# Side-chain swaps in an antibody Fv against mitochondrial thioredoxin

The starting design is a 230-residue antibody Fv that sits over the Trp-Cys-Gly-Pro-Cys active-site motif of mitochondrial thioredoxin from Archelosauria. Every structure here is a computer model, and every effect on binding is predicted from such models rather than measured.

Target sequence: MAQRLVLRRFLSISPQKLSVPLVSILSKVSAAPCYPRSLVPLTQITVPASIRTFSTTPVCRATFNIQDGSDFQDRVVNSQKPVVVDFHAQWCGPCKILGPRLEKMVAKQQGKVLMAKVDIDDHTDLAIEYEVSAVPTVLAMKNGDVVDKFVGIKDEDQLEAFLKKLIGA

Starting design: VH: QVQLVESGPGLVQPSQSLSITCTVSGFSLEIWAVHWVRQSPGKGLEWLGVILYDGKTKYNAAFISRLSITKDNSKSQVFFKMNSLQPNDTAVYYCDRDGYYGTELEYWGQGTLVTVSA VL: DVLMTQSPLSLPVSLGDQASISCRSSQTLNKGIPFGSLEWYLQKPGQSPKLLIYKFSNRAYGVPDRFSGSGSGTDFTLKISRVEAEDLGVYYCFQSTYFPPTFGGGTKLEIK

Binder residues are marked VH or VL and numbered sequentially along each chain; residues without a prefix belong to the target.

VH Tyr53 hydrogen-bonds to the backbone of Gln90 and lies against Trp91, Cys92, Gly93 and Lys96. VH Ile31 covers Gly93, Pro94 and Ile97 at the start of a helix, and VH Trp32 also meets Pro94. VH Tyr100 spans Pro94, Gly152 and Ile153, with a hydrogen bond to the Ile153 backbone.

VL Pro34 rests on the helical residues Thr124 and Ile128, and VL Phe35 touches Arg4, Ala127 and Ser133. VL Pro101 meets Val6, while VL Lys55 sits near the like charge of Arg4.

## CDR-H3 and its surroundings

Round 1 tests VH Y100D, which is predicted to be unfavorable. The tyrosine's contacts with Pro94, Gly152 and Ile153 give way to a complex that cannot be modelled reliably. Aspartate is probably too short to span this patch, and it brings a charge to a largely nonpolar surface.

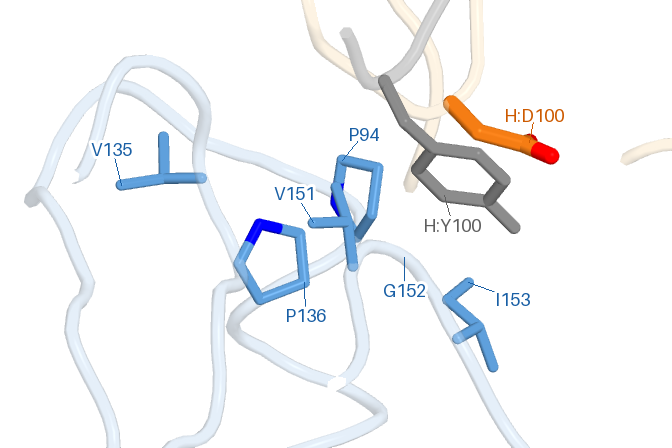
VH Y100D beside Pro94, Gly152 and Ile153, with the old side chain gray, the new one orange and target residues blue. These views use one predicted model apiece and draw its polar contacts as dashes; the description keeps to bonds found in a majority of the models.

Under VH Y100W in round 2, predicted affinity goes down. Tryptophan keeps an aromatic ring, yet the variant finds no dependable placement. Its larger ring may fit poorly between Pro94 and Gly152, and it lacks tyrosine's hydroxyl.

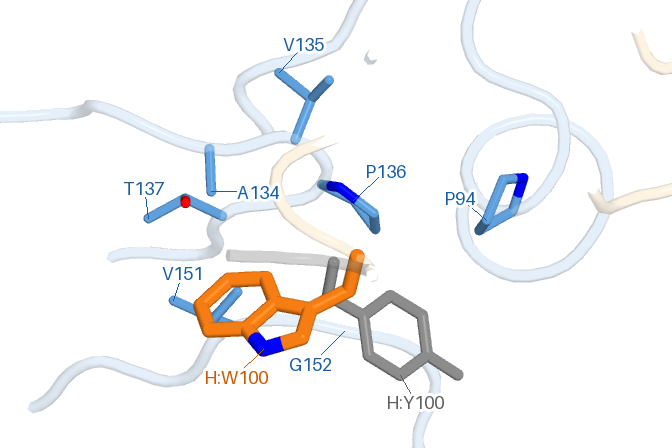
VH Y100W laid onto the earlier design's pose, near Pro94, Val135, Pro136 and Gly152.

Round 3's variant, VH Y100I, shows a loss in computed affinity. Its binding geometry is uncertain too. Isoleucine is hydrophobic but offers neither a flat ring nor a side-chain hydrogen bond, which suggests that tyrosine suits the site through shape and polarity together. The starting design remains the baseline.

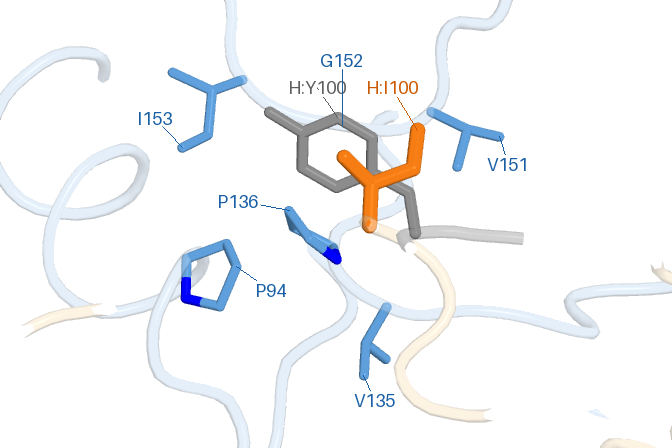
VH Y100I with Pro94, Pro136, Gly152 and Ile153.

Predicted affinity after VH G102F, in round 4, is greatly improved. Glycine has no stable contact with the target, whereas phenylalanine lies against Trp91, Ile120, Ser133 and Ala134 as the Fv shifts position. The ring probably helps by covering nonpolar surface beside the active site. This variant becomes the baseline.

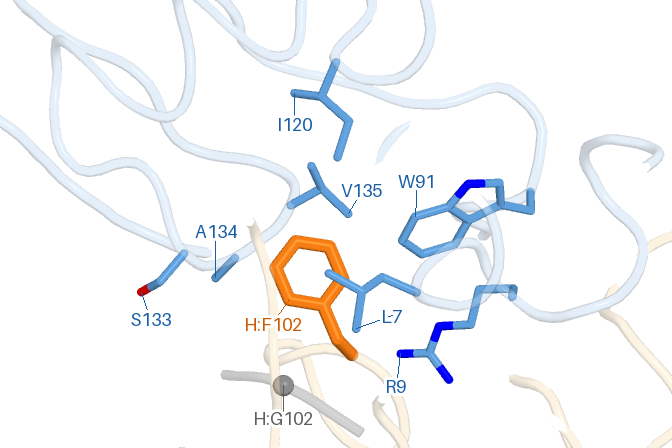
VH G102F near Trp91, Ile120, Ser133 and Ala134, with the old binder laid onto the new pose.

Round 5 pairs VH Y101N with VL S96D, and the prediction is unfavorable. VH Tyr101 rests on Ala134 and Val151, but asparagine only grazes Ser133 and Ala134. VL Ser96 brushes Val6 and Phe10, while aspartate holds no lasting contact. The Fv moves: VH Phe102 gains Val135, but VH Tyr100 loses its hydrogen bond to Ile153 and VL Phe99 leaves Phe10. The lost packing and hydrogen bond plausibly explain the result, although the two swaps cannot be separated.

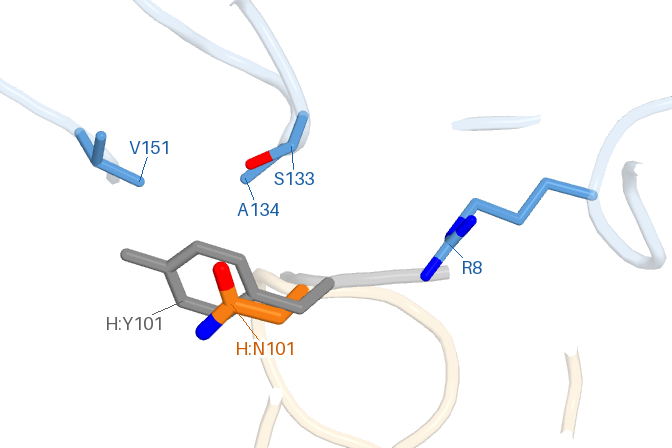
VH Y101N with Ser133, Ala134 and Val151.

Under VH D98R in round 6, modelled affinity goes down sharply. VH Asp98 has no persistent target contact, and the arginine variant cannot be placed with confidence, so contacts do not explain the loss. A longer, oppositely charged side chain might disturb the base of CDR-H3.

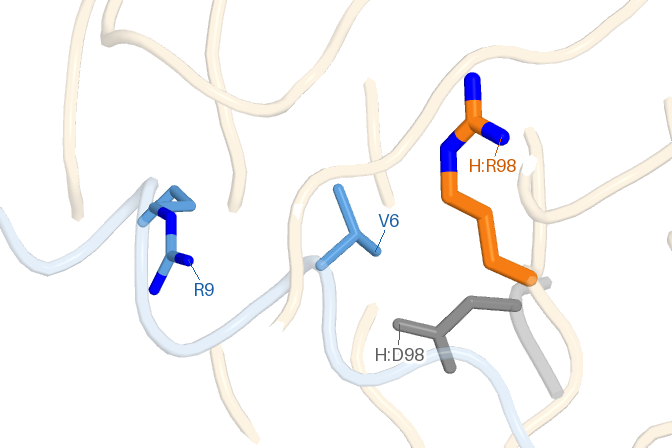
VH D98R with Val6 and Arg9.

## The VH face around the active site

Round 7's variant, VH Y53I with VL T97L, shows a large loss in predicted affinity. In the baseline, VH Tyr53 bonds to the Gln90 backbone and covers Trp91, Cys92, Gly93 and Lys96, while VL Thr97 only skims Val6. The variant has no reliable pose. Removing the tyrosine puts more contacts at risk, but this round does not isolate it.

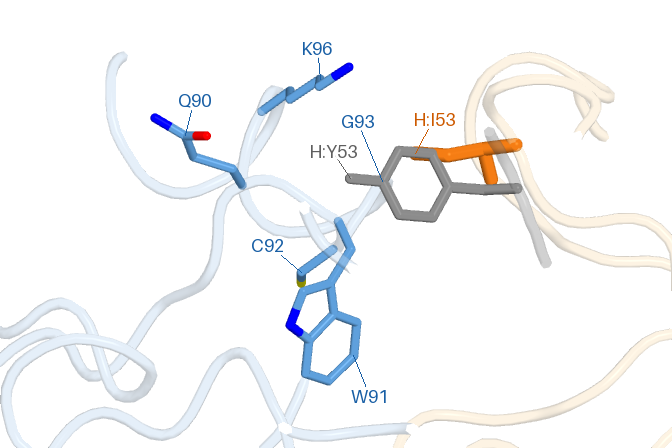
VH Y53I with Gln90, Trp91, Cys92, Gly93 and Lys96.

Expected affinity after VH I31L and VH W47M, in round 8, is greatly reduced. Beforehand, VH Ile31 fits against Gly93, Pro94 and Ile97, and the framework residue VH Trp47 meets Phe10; afterwards, the arrangement is uncertain. Leucine's different branching may fit the helix less well, or methionine may weaken the VH–VL junction that this tryptophan usually supports.

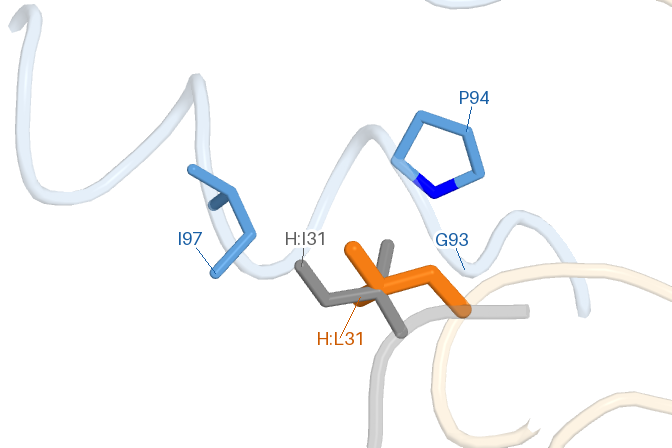
VH I31L with Gly93, Pro94 and Ile97.

Round 9 repeats VH Y100D on the baseline carrying VH Phe102, and the prediction is strongly unfavorable. Here the tyrosine contacts Pro94, Pro136, Val151 and Gly152, bonds to the Ile153 backbone, and makes a backbone-to-backbone hydrogen bond with Val135. Aspartate again yields no trustworthy complex. The steeper loss may reflect how much more fully the tyrosine is engaged in this pose.

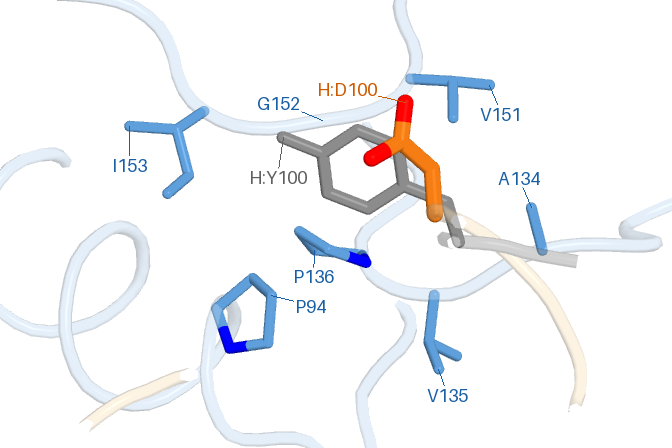
VH Y100D laid onto the earlier design's pose, among Pro94, Val135, Pro136, Val151 and Ile153.

Under VH Y53D and VL P101L in round 10, computed affinity falls steeply. The swaps replace the ring lying along the active site and a proline touching Phe10, and no convincing pose emerges. Aspartate, like isoleucine, probably cannot reproduce the tyrosine's broad contact, though losing the proline could also reshape CDR-L3.

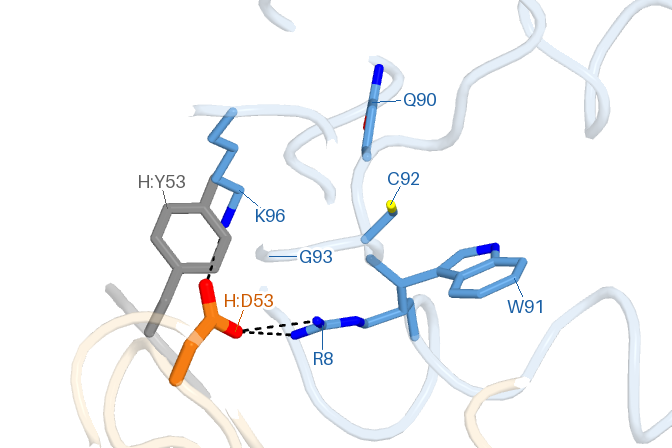
VH Y53D with Gln90, Trp91, Cys92, Gly93 and Lys96.

Round 11's variant, VH L52D with VH F102D, shows a large loss in modelled affinity. VH Leu52 normally meets Leu11, and VH Phe102 covers Trp91, Ile120, Ser133 and Ala134. With both aspartates present, the Fv has no well-defined placement. Either swap could contribute, since drawing a carboxylate out of water onto nonpolar surface is costly.

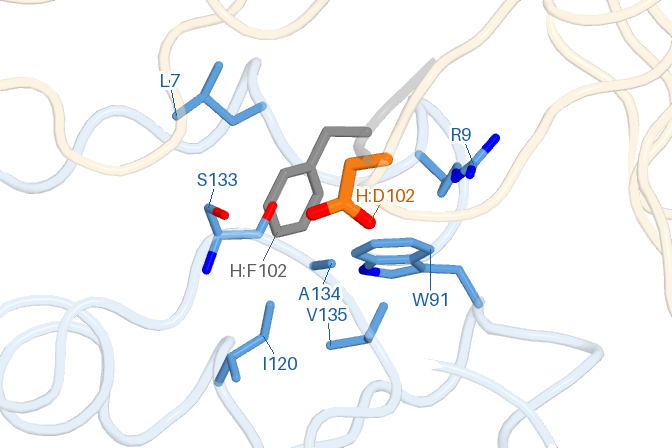
VH F102D laid onto the earlier design's pose, near Trp91, Ile120, Ser133 and Ala134.

Predicted affinity after VH W47A and VH Y100F, in round 12, is reduced. Alanine gives up the Phe10 contact. In a shifted pose, phenylalanine keeps Pro94 and Gly152 but loses Pro136, Val151 and the hydrogen bonds to Val135 and Ile153. This fits a role for the tyrosine hydroxyl, although the framework swap may share responsibility.

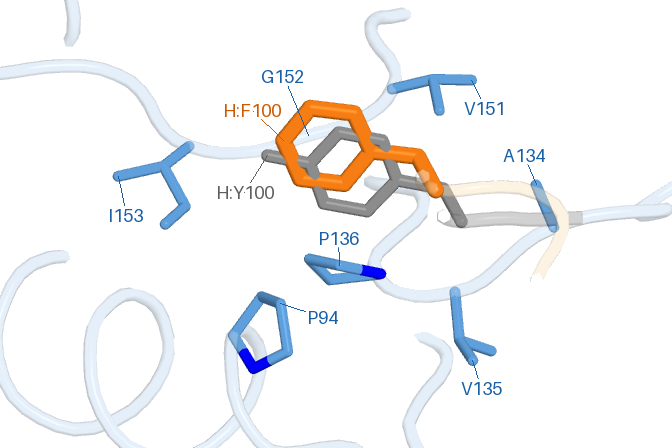
VH Y100F with Pro94, Val135, Pro136, Gly152 and Ile153.

## The interface rim and the VL loops

Round 13 tests VH E30Y, with essentially no predicted effect. The pose shifts, but neither glutamate nor tyrosine holds a contact with the target. An added ring apparently offers little without a surface to cover, and the swap is not kept.

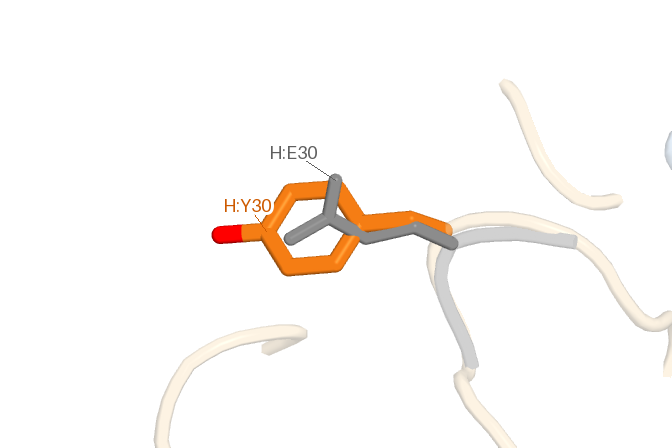
VH E30Y, with no target residue close enough to be drawn.

Under VH T103P and VL G32L in round 14, predicted affinity goes up. Proline gives up the threonine's contact with Phe10, while leucine reaches Ile128 from a previously unengaged position. The Fv resettles, and VL Phe35 leaves Ala127. New hydrophobic packing on the helix, a stiffer CDR-H3, or both could account for the gain. Both swaps enter the baseline.

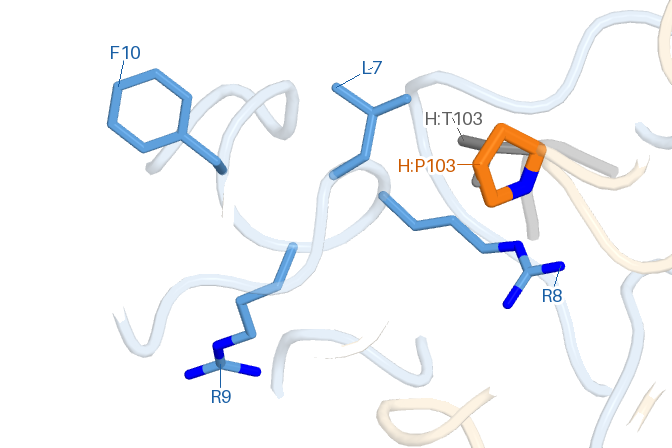
VH T103P with Leu7, Arg8, Arg9 and Phe10.

Round 15's variant, VL F35L, shows about no change in computed affinity. Phenylalanine contacts Arg9 and Thr124; in a shifted pose, leucine instead meets Trp91, Ile120, Ser133 and Ala134, and VL Lys55 gains a hydrogen bond to the Ser133 backbone. The new contacts may simply offset those surrendered. The baseline keeps VL Phe35.

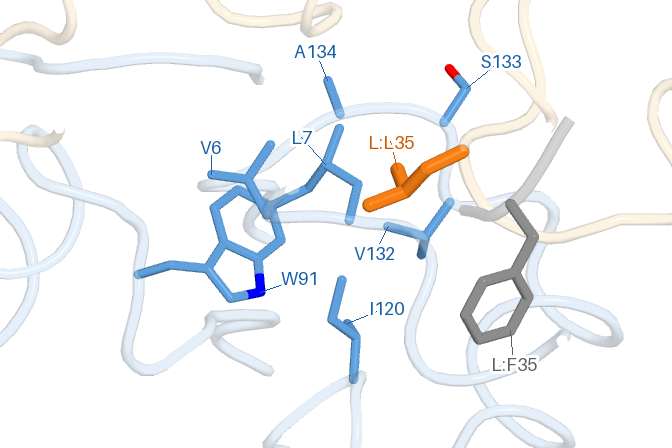
VL F35L with Trp91, Ile120, Ser133 and Ala134.

Modelled affinity after VL T97L, in round 16, is improved. Neither threonine nor leucine stays in contact with the target, so the effect is probably indirect. As the pose shifts, VL Pro34 gains Ala127, and VL Phe35 exchanges Thr124 for Ile120. The swap is kept. Its benefit here points to VH Y53I as the likelier cause of the loss in round 7, although the baselines differ.

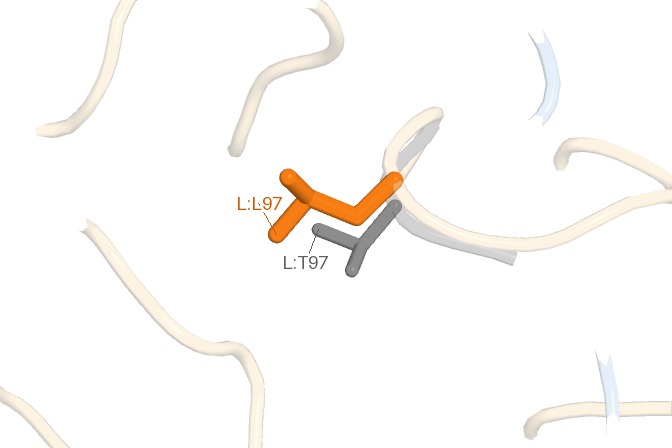
VL T97L, with the old binder laid onto the new pose and no target residue close enough to be drawn.

## The interface as a whole

The best design carries VH G102F, VH T103P, VL G32L and VL T97L. It is predicted to bind far better than the starting design, and its interface is modelled with moderate confidence.

Final design: VH: QVQLVESGPGLVQPSQSLSITCTVSGFSLEIWAVHWVRQSPGKGLEWLGVILYDGKTKYNAAFISRLSITKDNSKSQVFFKMNSLQPNDTAVYYCDRDGYYFPELEYWGQGTLVTVSA VL: DVLMTQSPLSLPVSLGDQASISCRSSQTLNKLIPFGSLEWYLQKPGQSPKLLIYKFSNRAYGVPDRFSGSGSGTDFTLKISRVEAEDLGVYYCFQSLYFPPTFGGGTKLEIK

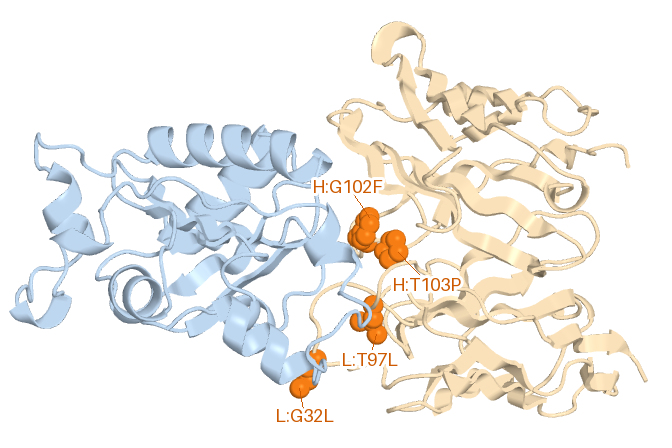
The whole final complex, with the target pale blue, the binder pale orange and side chains that differ from the start as orange spheres.

The predictions favor a binder that surrounds the active site with aromatic and nonpolar side chains and hydrogen-bonds to exposed loop backbone. The clearest preference is for VH Tyr100, which lies among Pro94, Pro136, Val151 and Gly152 and bonds to Val135 and Ile153. VH Tyr53 appears to play a similar part at Gln90 and Trp91, though that evidence comes from paired swaps. VH Ile31 and VH Trp32 cover Pro94, and VH Tyr101 rests on Ser133 and Ala134.

The patch around Trp91 and Ile120 appears to favor hydrophobic bulk. In the final model, VH Phe102 retains Trp91, while VL Phe35, where leucine does about as well, covers the wider patch. VL Pro34 lies along the helix at Thr124, Ala127 and Ile128. VL Leu97 and the pair VH Pro103 and VL Leu32 are also favored, perhaps through loop shape, since none is among the final direct contacts.

The predictions argue against replacing the interface tyrosines, putting aspartate on nonpolar contacts, or introducing arginine at VH Asp98. They also advise caution at VH Trp47, since both variants that replace it fare worse, each alongside another swap.